The surface this antibody covers is mostly helical, with acidic side chains scattered among leucines and valines. It belongs to the Clostridium protein HMPREF1092_00999, of the UPF0122 family. Every structure and binding outcome below comes from computational prediction, and none has been measured.

The target sequence: MEDRVEVSLLMDCYSPLLTEKQRNIMEMYYNEDLSLAEIAEINKTSRQAIHDVIKRCSKQLLAYENKLNLLQKSLNREEKIISILDDLKKKYSINTEEYDMLKEELEDL

The starting antibody Fv: VH: EVKLVESGGGLVAPGGSLKLSCAASGFDSEFGFMSWVRQTPEKRLEWVAYILKVVNSTYYPDTVKGRFTISRDNAKNTLYLQMSSLKSEDTAIYYCIRLGQNADYWGQGTTLTVSS VL: DVLMTQTPLSLPVSLGDQASISCRSSQTLVNKRGLNLLEWYLQKPGQSPKLLIYRASNRASGVPDRFSGSGSGTDFTLKISRVEAEDLGVYYCFQLYRPPLTFGGGTKLEIK

Folding the sequences together gives this model.
Amino acid sequence: MEDRVEVSLLMDCYSPLLTEKQRNIMEMYYNEDLSLAEIAEINKTSRQAIHDVIKRCSKQLLAYENKLNLLQKSLNREEKIISILDDLKKKYSINTEEYDMLKEELEDL
Amino acid sequence: EVKLVESGGGLVAPGGSLKLSCAASGFDSEFGFMSWVRQTPEKRLEWVAYILKVVNSTYYPDTVKGRFTISRDNAKNTLYLQMSSLKSEDTAIYYCIRLGQNADYWGQGTTLTVSS
Amino acid sequence: DVLMTQTPLSLPVSLGDQASISCRSSQTLVNKRGLNLLEWYLQKPGQSPKLLIYRASNRASGVPDRFSGSGSGTDFTLKISRVEAEDLGVYYCFQLYRPPLTFGGGTKLEIK
């Protein structure tokens, strides 16, 4: 049983630190939903070898987050943006359209 | 076999409190998005909270922020929703959810009714 | 908040017809890696919702190939090529990109 949300968030932060081969295998497995057997056929290797690559890359993503906290920092930043905009909405009576525009622009930074 | 079973719903007076539980089994991933979603009597689906495993972060919409708390006990594989200051608009079926790779996992739901 | 607007609200069909349901978001659902974080769910009578499509176009495990999702950015479509009795129920779109996470209002697929 795998996860499509948290792994995707970690890949958003750290995929540039993976090799091209590692990144491609992870994207095939988690985003394209190819089976281990299908990925193994494409890469001309065994199903077990692909499984081992995915497990190693997953551990690498966890290790990067443990050291760098990029995902935690990104989530904290988004939370702070919402808090600030909520306070501004109360103080200056900005409407929902203005709030959503500001939130989208700030989250794109 | 992956299974989610909610419990703890019931009838509560306005202003009351209640804690929902979700027993999870069949999950062995190092990653984990889990969430509570409710369905109102009008059949609208509303996200209530989510929690991440790796970063242990929680999120809430404004409608429940400050009143509801999502938490997880990884040793027991149990997700919780602590609810307080309940209002009539909180009346709904509450579902526990895990989003897998290419499948979702929803419990059967537990019903909260807030009525005087 | 990201507003999710579904049309139509009710879609009467005959068995074997093609059906098409639209979902429009008030903001783009494309993330930094180019993925559309839009999902489709079906809730059959008396059941909890079930995932049909994730990331706009990927069929969930066990979903028949008569279901297809398409679209990008803010405009998304779910199509059913040949409606069967088991497809009846309420269809919801859902965005998983920006908190608060939001659902569309639902489209009821029912027999004429």

Residues are numbered sequentially along each chain, without a standard antibody scheme.

Problem: Light-chain L96 rests against target V5. Does L96F leave predicted binding unchanged?

Solution: No, it falls far below that of the starting design. The mutant has no reliable bound structure to inspect, but a phenyl ring may be too bulky for the space beside V5.

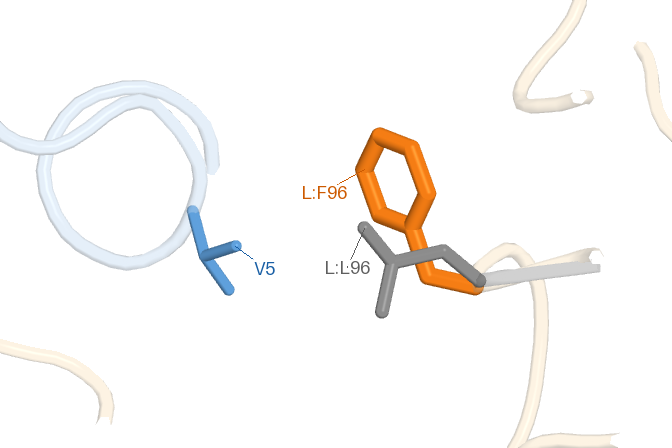
Light-chain L96F is laid onto the earlier pose, with the old side chain gray, the new one orange and target V5 blue. Only one of the repeated predictions is pictured each time, with dashes for its possible hydrogen bonds; the text counts only contacts that most of the models share.

Problem: Heavy-chain Q101 touches target E2, Y29 and Y30 and hydrogen-bonds to the backbones of E2 and Y29. Is Q101Y predicted to bind more strongly?

Solution: No, it is predicted to bind far more weakly, and no convincing complex forms. A rigid tyrosine probably cannot follow the slender glutamine in toward the target's backbone.

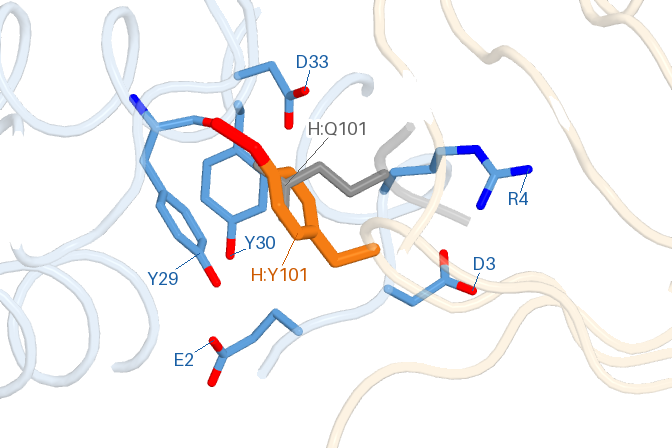
Heavy-chain Q101Y is shown with target E2, Y29, Y30 and their neighbors.

Problem: Heavy-chain S57 hydrogen-bonds to target Q72. Is S57R predicted to bind better, worse or the same?

Solution: Better, so S57R is carried forward. Arginine still bonds to Q72, lies along it and target L75, and adds a hydrogen bond to N76 and a salt bridge to E79. Its reach along this helix likely outweighs the backbone hydrogen bonds lost elsewhere.

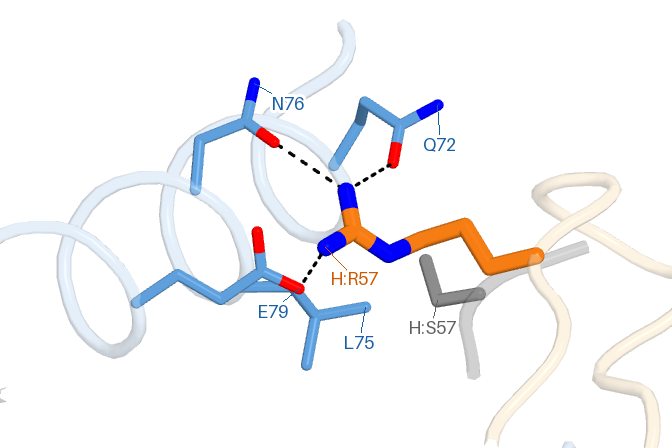
Heavy-chain S57R is shown with target Q72, L75, N76 and E79.

Problem: Heavy-chain L52, in CDR-H2, sits against target E6 and L9. Does L52N leave predicted binding unchanged?

Solution: No, it drops sharply against the best design so far, and the antibody's placement becomes uncertain. A polar amide is probably a poor substitute for leucine beside the greasy L9.

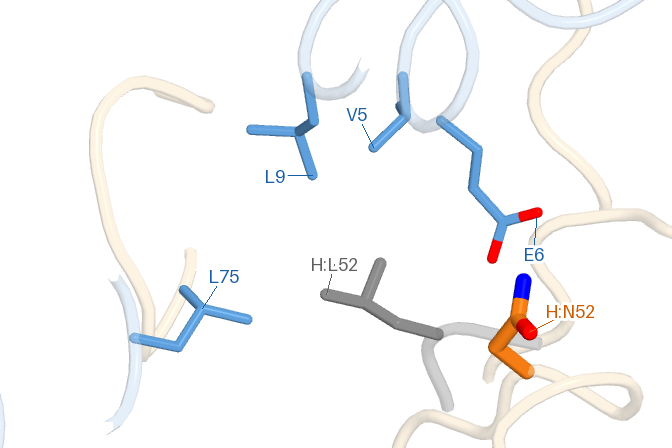
Heavy-chain L52N is laid onto the earlier pose near target V5, E6, L9 and L75.

Problem: Light-chain K32 touches target D12 but also lies near the positive charge of target R77. Is K32E predicted to bind more strongly?

Solution: No, modelled binding is much weaker. The glutamate only grazes D12, suggesting that repulsion between the two acids costs more than any relief near R77.

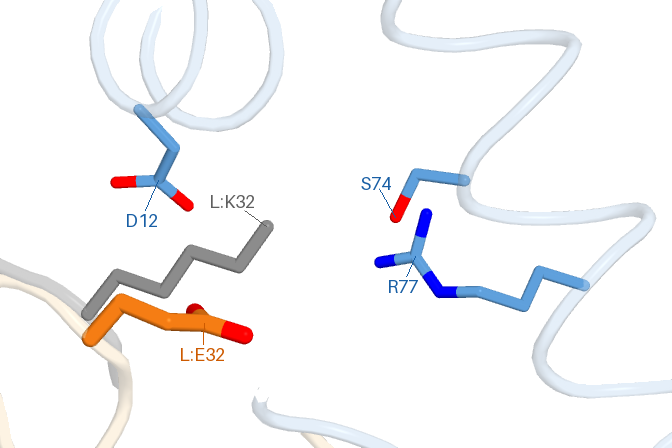
Light-chain K32E is shown with target D12, S74 and R77.

Problem: Heavy-chain F33, in CDR-H1, leans on target V5. Is F33V predicted to bind better, worse or the same?

Solution: Worse. Valine still reaches V5, touches target E6 and makes a backbone hydrogen bond to D3, while heavy-chain L52 loses touch with E6. The aromatic ring may fill this space in a way that a smaller side chain cannot.

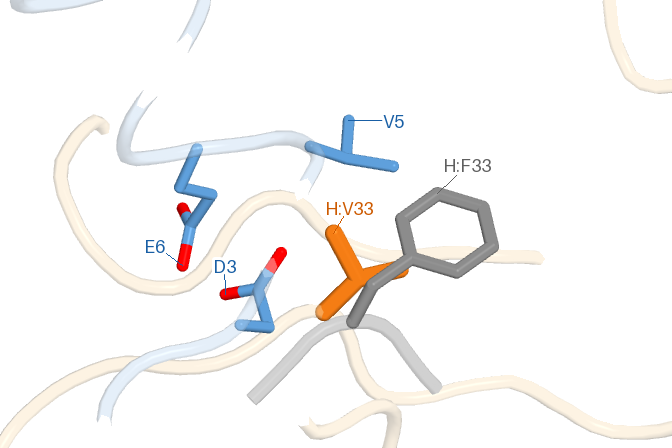
Heavy-chain F33V appears beside target D3, V5 and E6.

Problem: Back at heavy-chain L52, which contacts target E6 and L9, does L52R leave predicted binding unchanged?

Solution: No, it falls steeply, with no dependable bound arrangement. Although arginine could in principle pair with E6, this result and L52N together suggest that the site needs a compact hydrophobic residue.

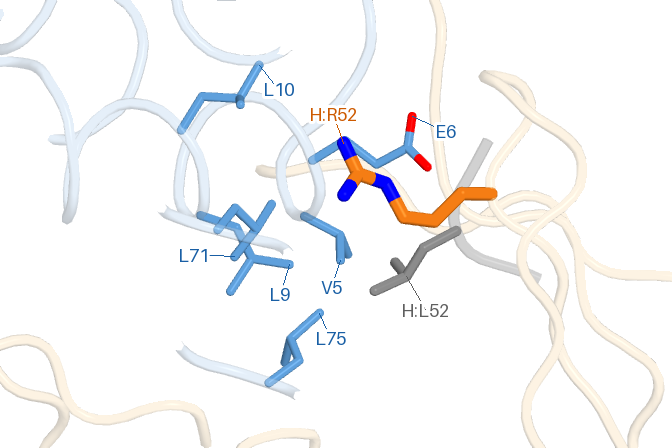
Heavy-chain L52R is laid onto the earlier pose near target E6, L9 and surrounding residues.

Problem: Light-chain R33 forms salt bridges with target D12 and E27, hydrogen-bonds to S8 and touches M11. Is R33N predicted to bind more strongly?

Solution: No, it is expected to bind more weakly. Asparagine manages only a hydrogen bond to D12, presumably lacking the length and charge to serve this acidic patch.

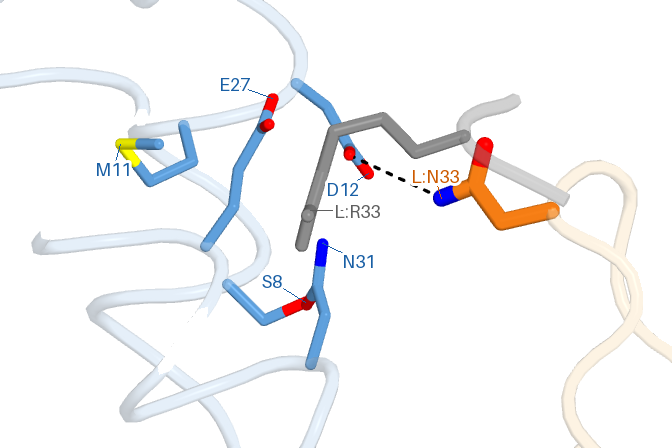
Light-chain R33N is shown with target S8, M11, D12, E27 and N31.

Problem: Heavy-chain F33 has its ring against target V5. Is F33L predicted to bind better, worse or the same?

Solution: Much worse. Leucine keeps the V5 contact and gains a backbone hydrogen bond to target D3, but heavy-chain V55 and R57 lose their bonds to target Q72. Since the smaller valine does less harm, shape probably matters here beyond size alone.

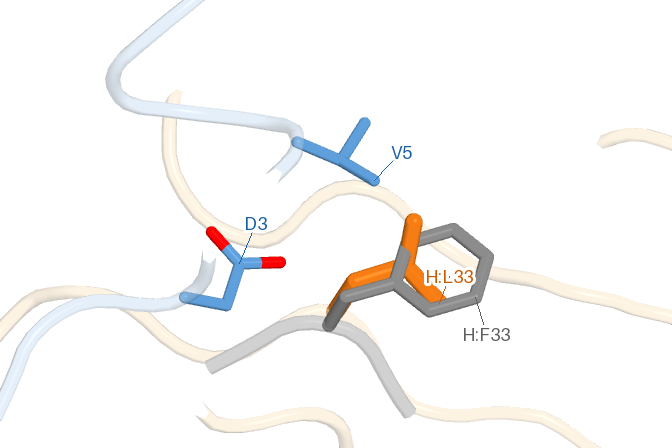
Heavy-chain F33L appears beside target D3 and V5.

Problem: Heavy-chain L99 contacts target R4 and V5, and light-chain L35 contacts target N31. Do heavy-chain L99Y and light-chain L35R together leave predicted binding unchanged?

Solution: Yes, roughly, and the pair is not adopted. Y99 touches V5, R35 forms a salt bridge with target E27, and heavy-chain D104 forms one with R4. Light-chain R33, however, loses its hydrogen bonds to target S8, so gains and losses may cancel.

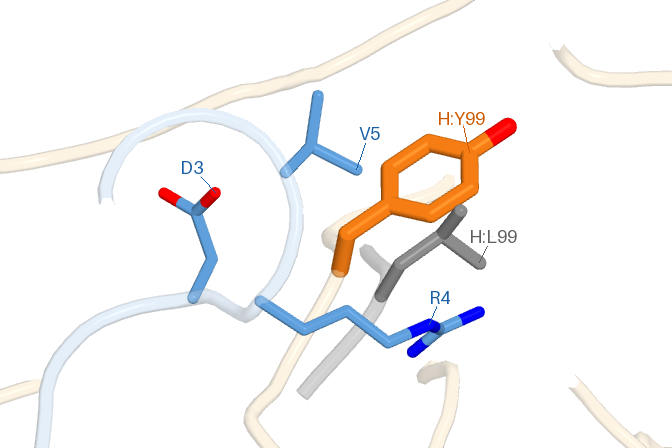
Heavy-chain L99Y is shown with target D3, R4 and V5.

Problem: Heavy-chain K53 hydrogen-bonds to target E6 through its backbone. Is K53A predicted to bind more strongly?

Solution: Yes, computed binding improves, and K53A joins S57R in the best design so far. The backbone bond survives, and E6 gains a contact with heavy-chain F31 and a hydrogen bond from the backbone of heavy-chain F33, though some packing is lost elsewhere. Trimming the lysine may let the neighboring loop settle around E6.

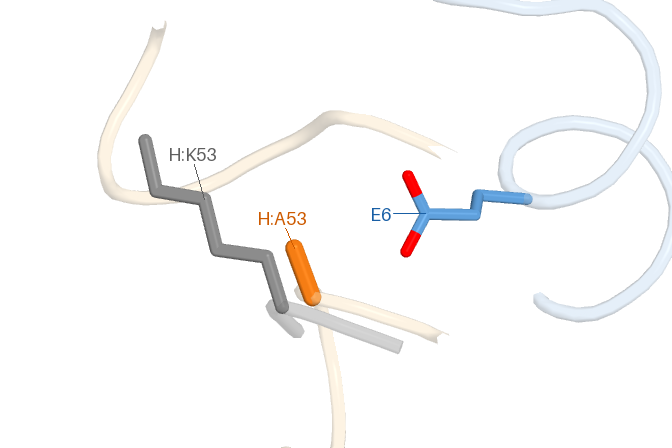
Heavy-chain K53A appears beside target E6.

Problem: In this design, heavy-chain L99 only brushes target D3, R4 and V5, and light-chain L35 only brushes target N31. Is heavy-chain L99Y with light-chain L35R predicted to bind better, worse or the same?

Solution: Better, and both mutations are kept. Neither new side chain makes more than glancing contact, while heavy-chain D104 again pairs with target R4. That bridge also formed when the pair made no difference, so the contacts do not explain the gain. The benefit seems to depend on K53A and cannot be assigned to either mutation alone.

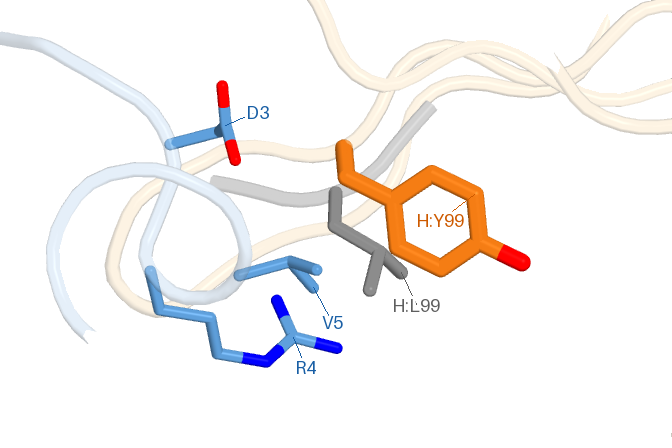
Heavy-chain L99Y is shown with target D3, R4 and V5.

Problem: Neither heavy-chain M34 nor light-chain Y97 touches the target consistently. Do heavy-chain M34E and light-chain Y97L together leave predicted binding unchanged?

Solution: No, it goes down a long way. The new residues also stay clear of the target, yet heavy-chain F33 loses its packing and backbone bond with target E6. The damage looks indirect, and this mutant cannot tell us which mutation causes it.

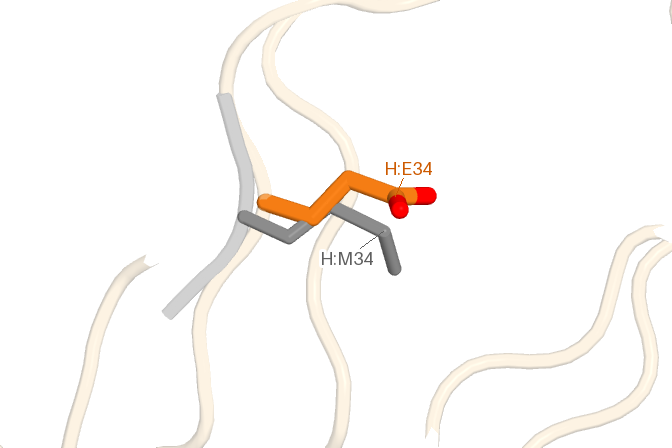
Heavy-chain M34E is shown with no target residue near enough to draw.

Problem: Heavy-chain D104, in CDR-H3, has a salt bridge to target R4. Is D104N predicted to bind more strongly?

Solution: No, the prediction is comparable, and aspartate stays. Asparagine hydrogen-bonds to R4, and heavy-chain Y99 now rests against that arginine too. A neutral polar partner appears to be enough here.

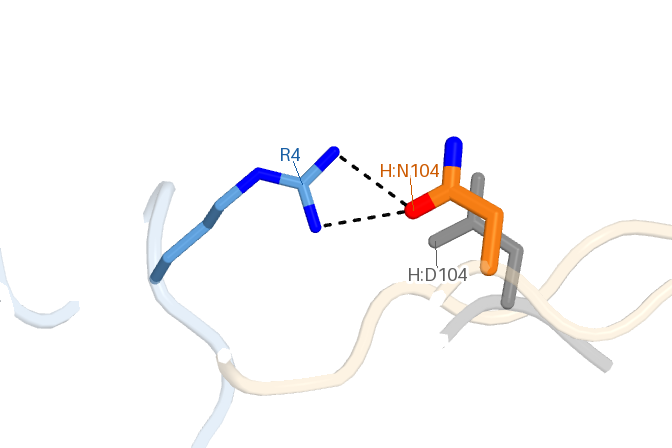
Heavy-chain D104N appears beside target R4.

Problem: Heavy-chain R57 engages target Q72, L75, N76 and E79, while heavy-chain Q101 engages target Y29 and Y30. Is R57Q with Q101N predicted to bind better, worse or the same?

Solution: Far worse. N101 keeps the contacts that glutamine made, but Q57 retains only a hydrogen bond to Q72, and heavy-chain V55 loses its backbone bond to that residue. Losing the arginine is the likelier cause, although the two mutations are not tested separately.

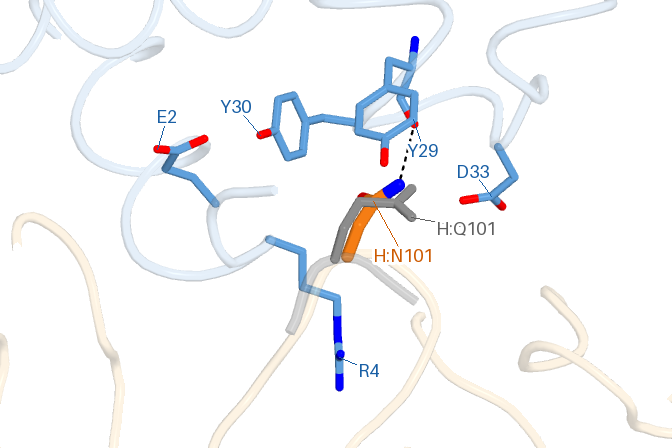
Heavy-chain Q101N is shown with target Y29, Y30 and their neighbors.

Problem: Heavy-chain M34 makes no lasting contact with the target. Does M34E alone leave predicted binding unchanged?

Solution: No, it drops heavily, so this mutation does harm even without light-chain Y97L. The glutamate stays off the target, but heavy-chain F31 loses its contact with target E6, and heavy-chain F33 loses its backbone bond there. Methionine at this position usually points into the antibody's core, where a buried charge could distort CDR-H1.

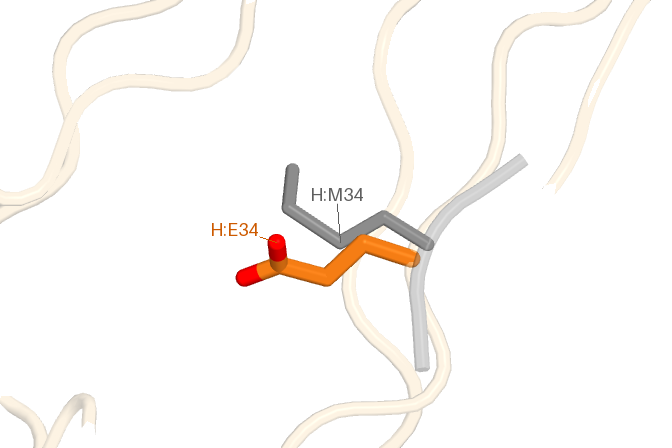
Heavy-chain M34E appears with no target residue in drawing range.

The best design overall carries heavy-chain K53A, S57R and L99Y with light-chain L35R, and it is predicted to bind far better than the starting antibody.

Its sequence: VH: EVKLVESGGGLVAPGGSLKLSCAASGFDSEFGFMSWVRQTPEKRLEWVAYILAVVNRTYYPDTVKGRFTISRDNAKNTLYLQMSSLKSEDTAIYYCIRYGQNADYWGQGTTLTVSS VL: DVLMTQTPLSLPVSLGDQASISCRSSQTLVNKRGRNLLEWYLQKPGQSPKLLIYRASNRASGVPDRFSGSGSGTDFTLKISRVEAEDLGVYYCFQLYRPPLTFGGGTKLEIK

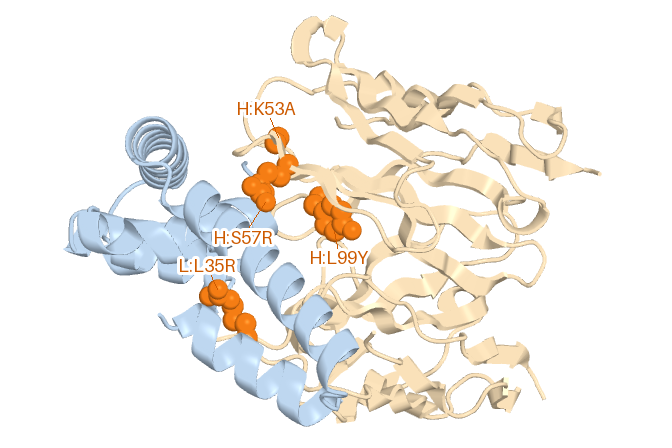
The whole final complex is shown with the target pale blue, the antibody pale orange and the mutated side chains as orange spheres.

So what does this target want? The predictions favor a close fit around the start of its first helix. Target E6 takes backbone hydrogen bonds from heavy-chain G32, F33, A53 and V54, while target R4 pairs with light-chain E39 and heavy-chain D104, where asparagine does about as well. Around this center, heavy-chain F31 packs broadly, and the preferred heavy-chain residues are an aromatic ring at 33, a hydrophobic leucine at 52, a small side chain at 53 and glutamine at 101.

Farther out, the predictions favor long, positive side chains facing the target's acids: heavy-chain R57 reaches E79, light-chain R33 reaches D12, and light-chain K32 reaches D108 in the final complex. Heavy-chain Y99 and light-chain R35, tried only as a pair, help once heavy-chain A53 is in place.

The changes to avoid, by the same predictions, are bulky rings at light-chain 96 or heavy-chain 101, polar or charged residues at heavy-chain 52, and smaller aliphatic ones at heavy-chain 33. Glutamate is disfavored both at light-chain 32 and at heavy-chain 34, where methionine seems to support the binding loop from behind.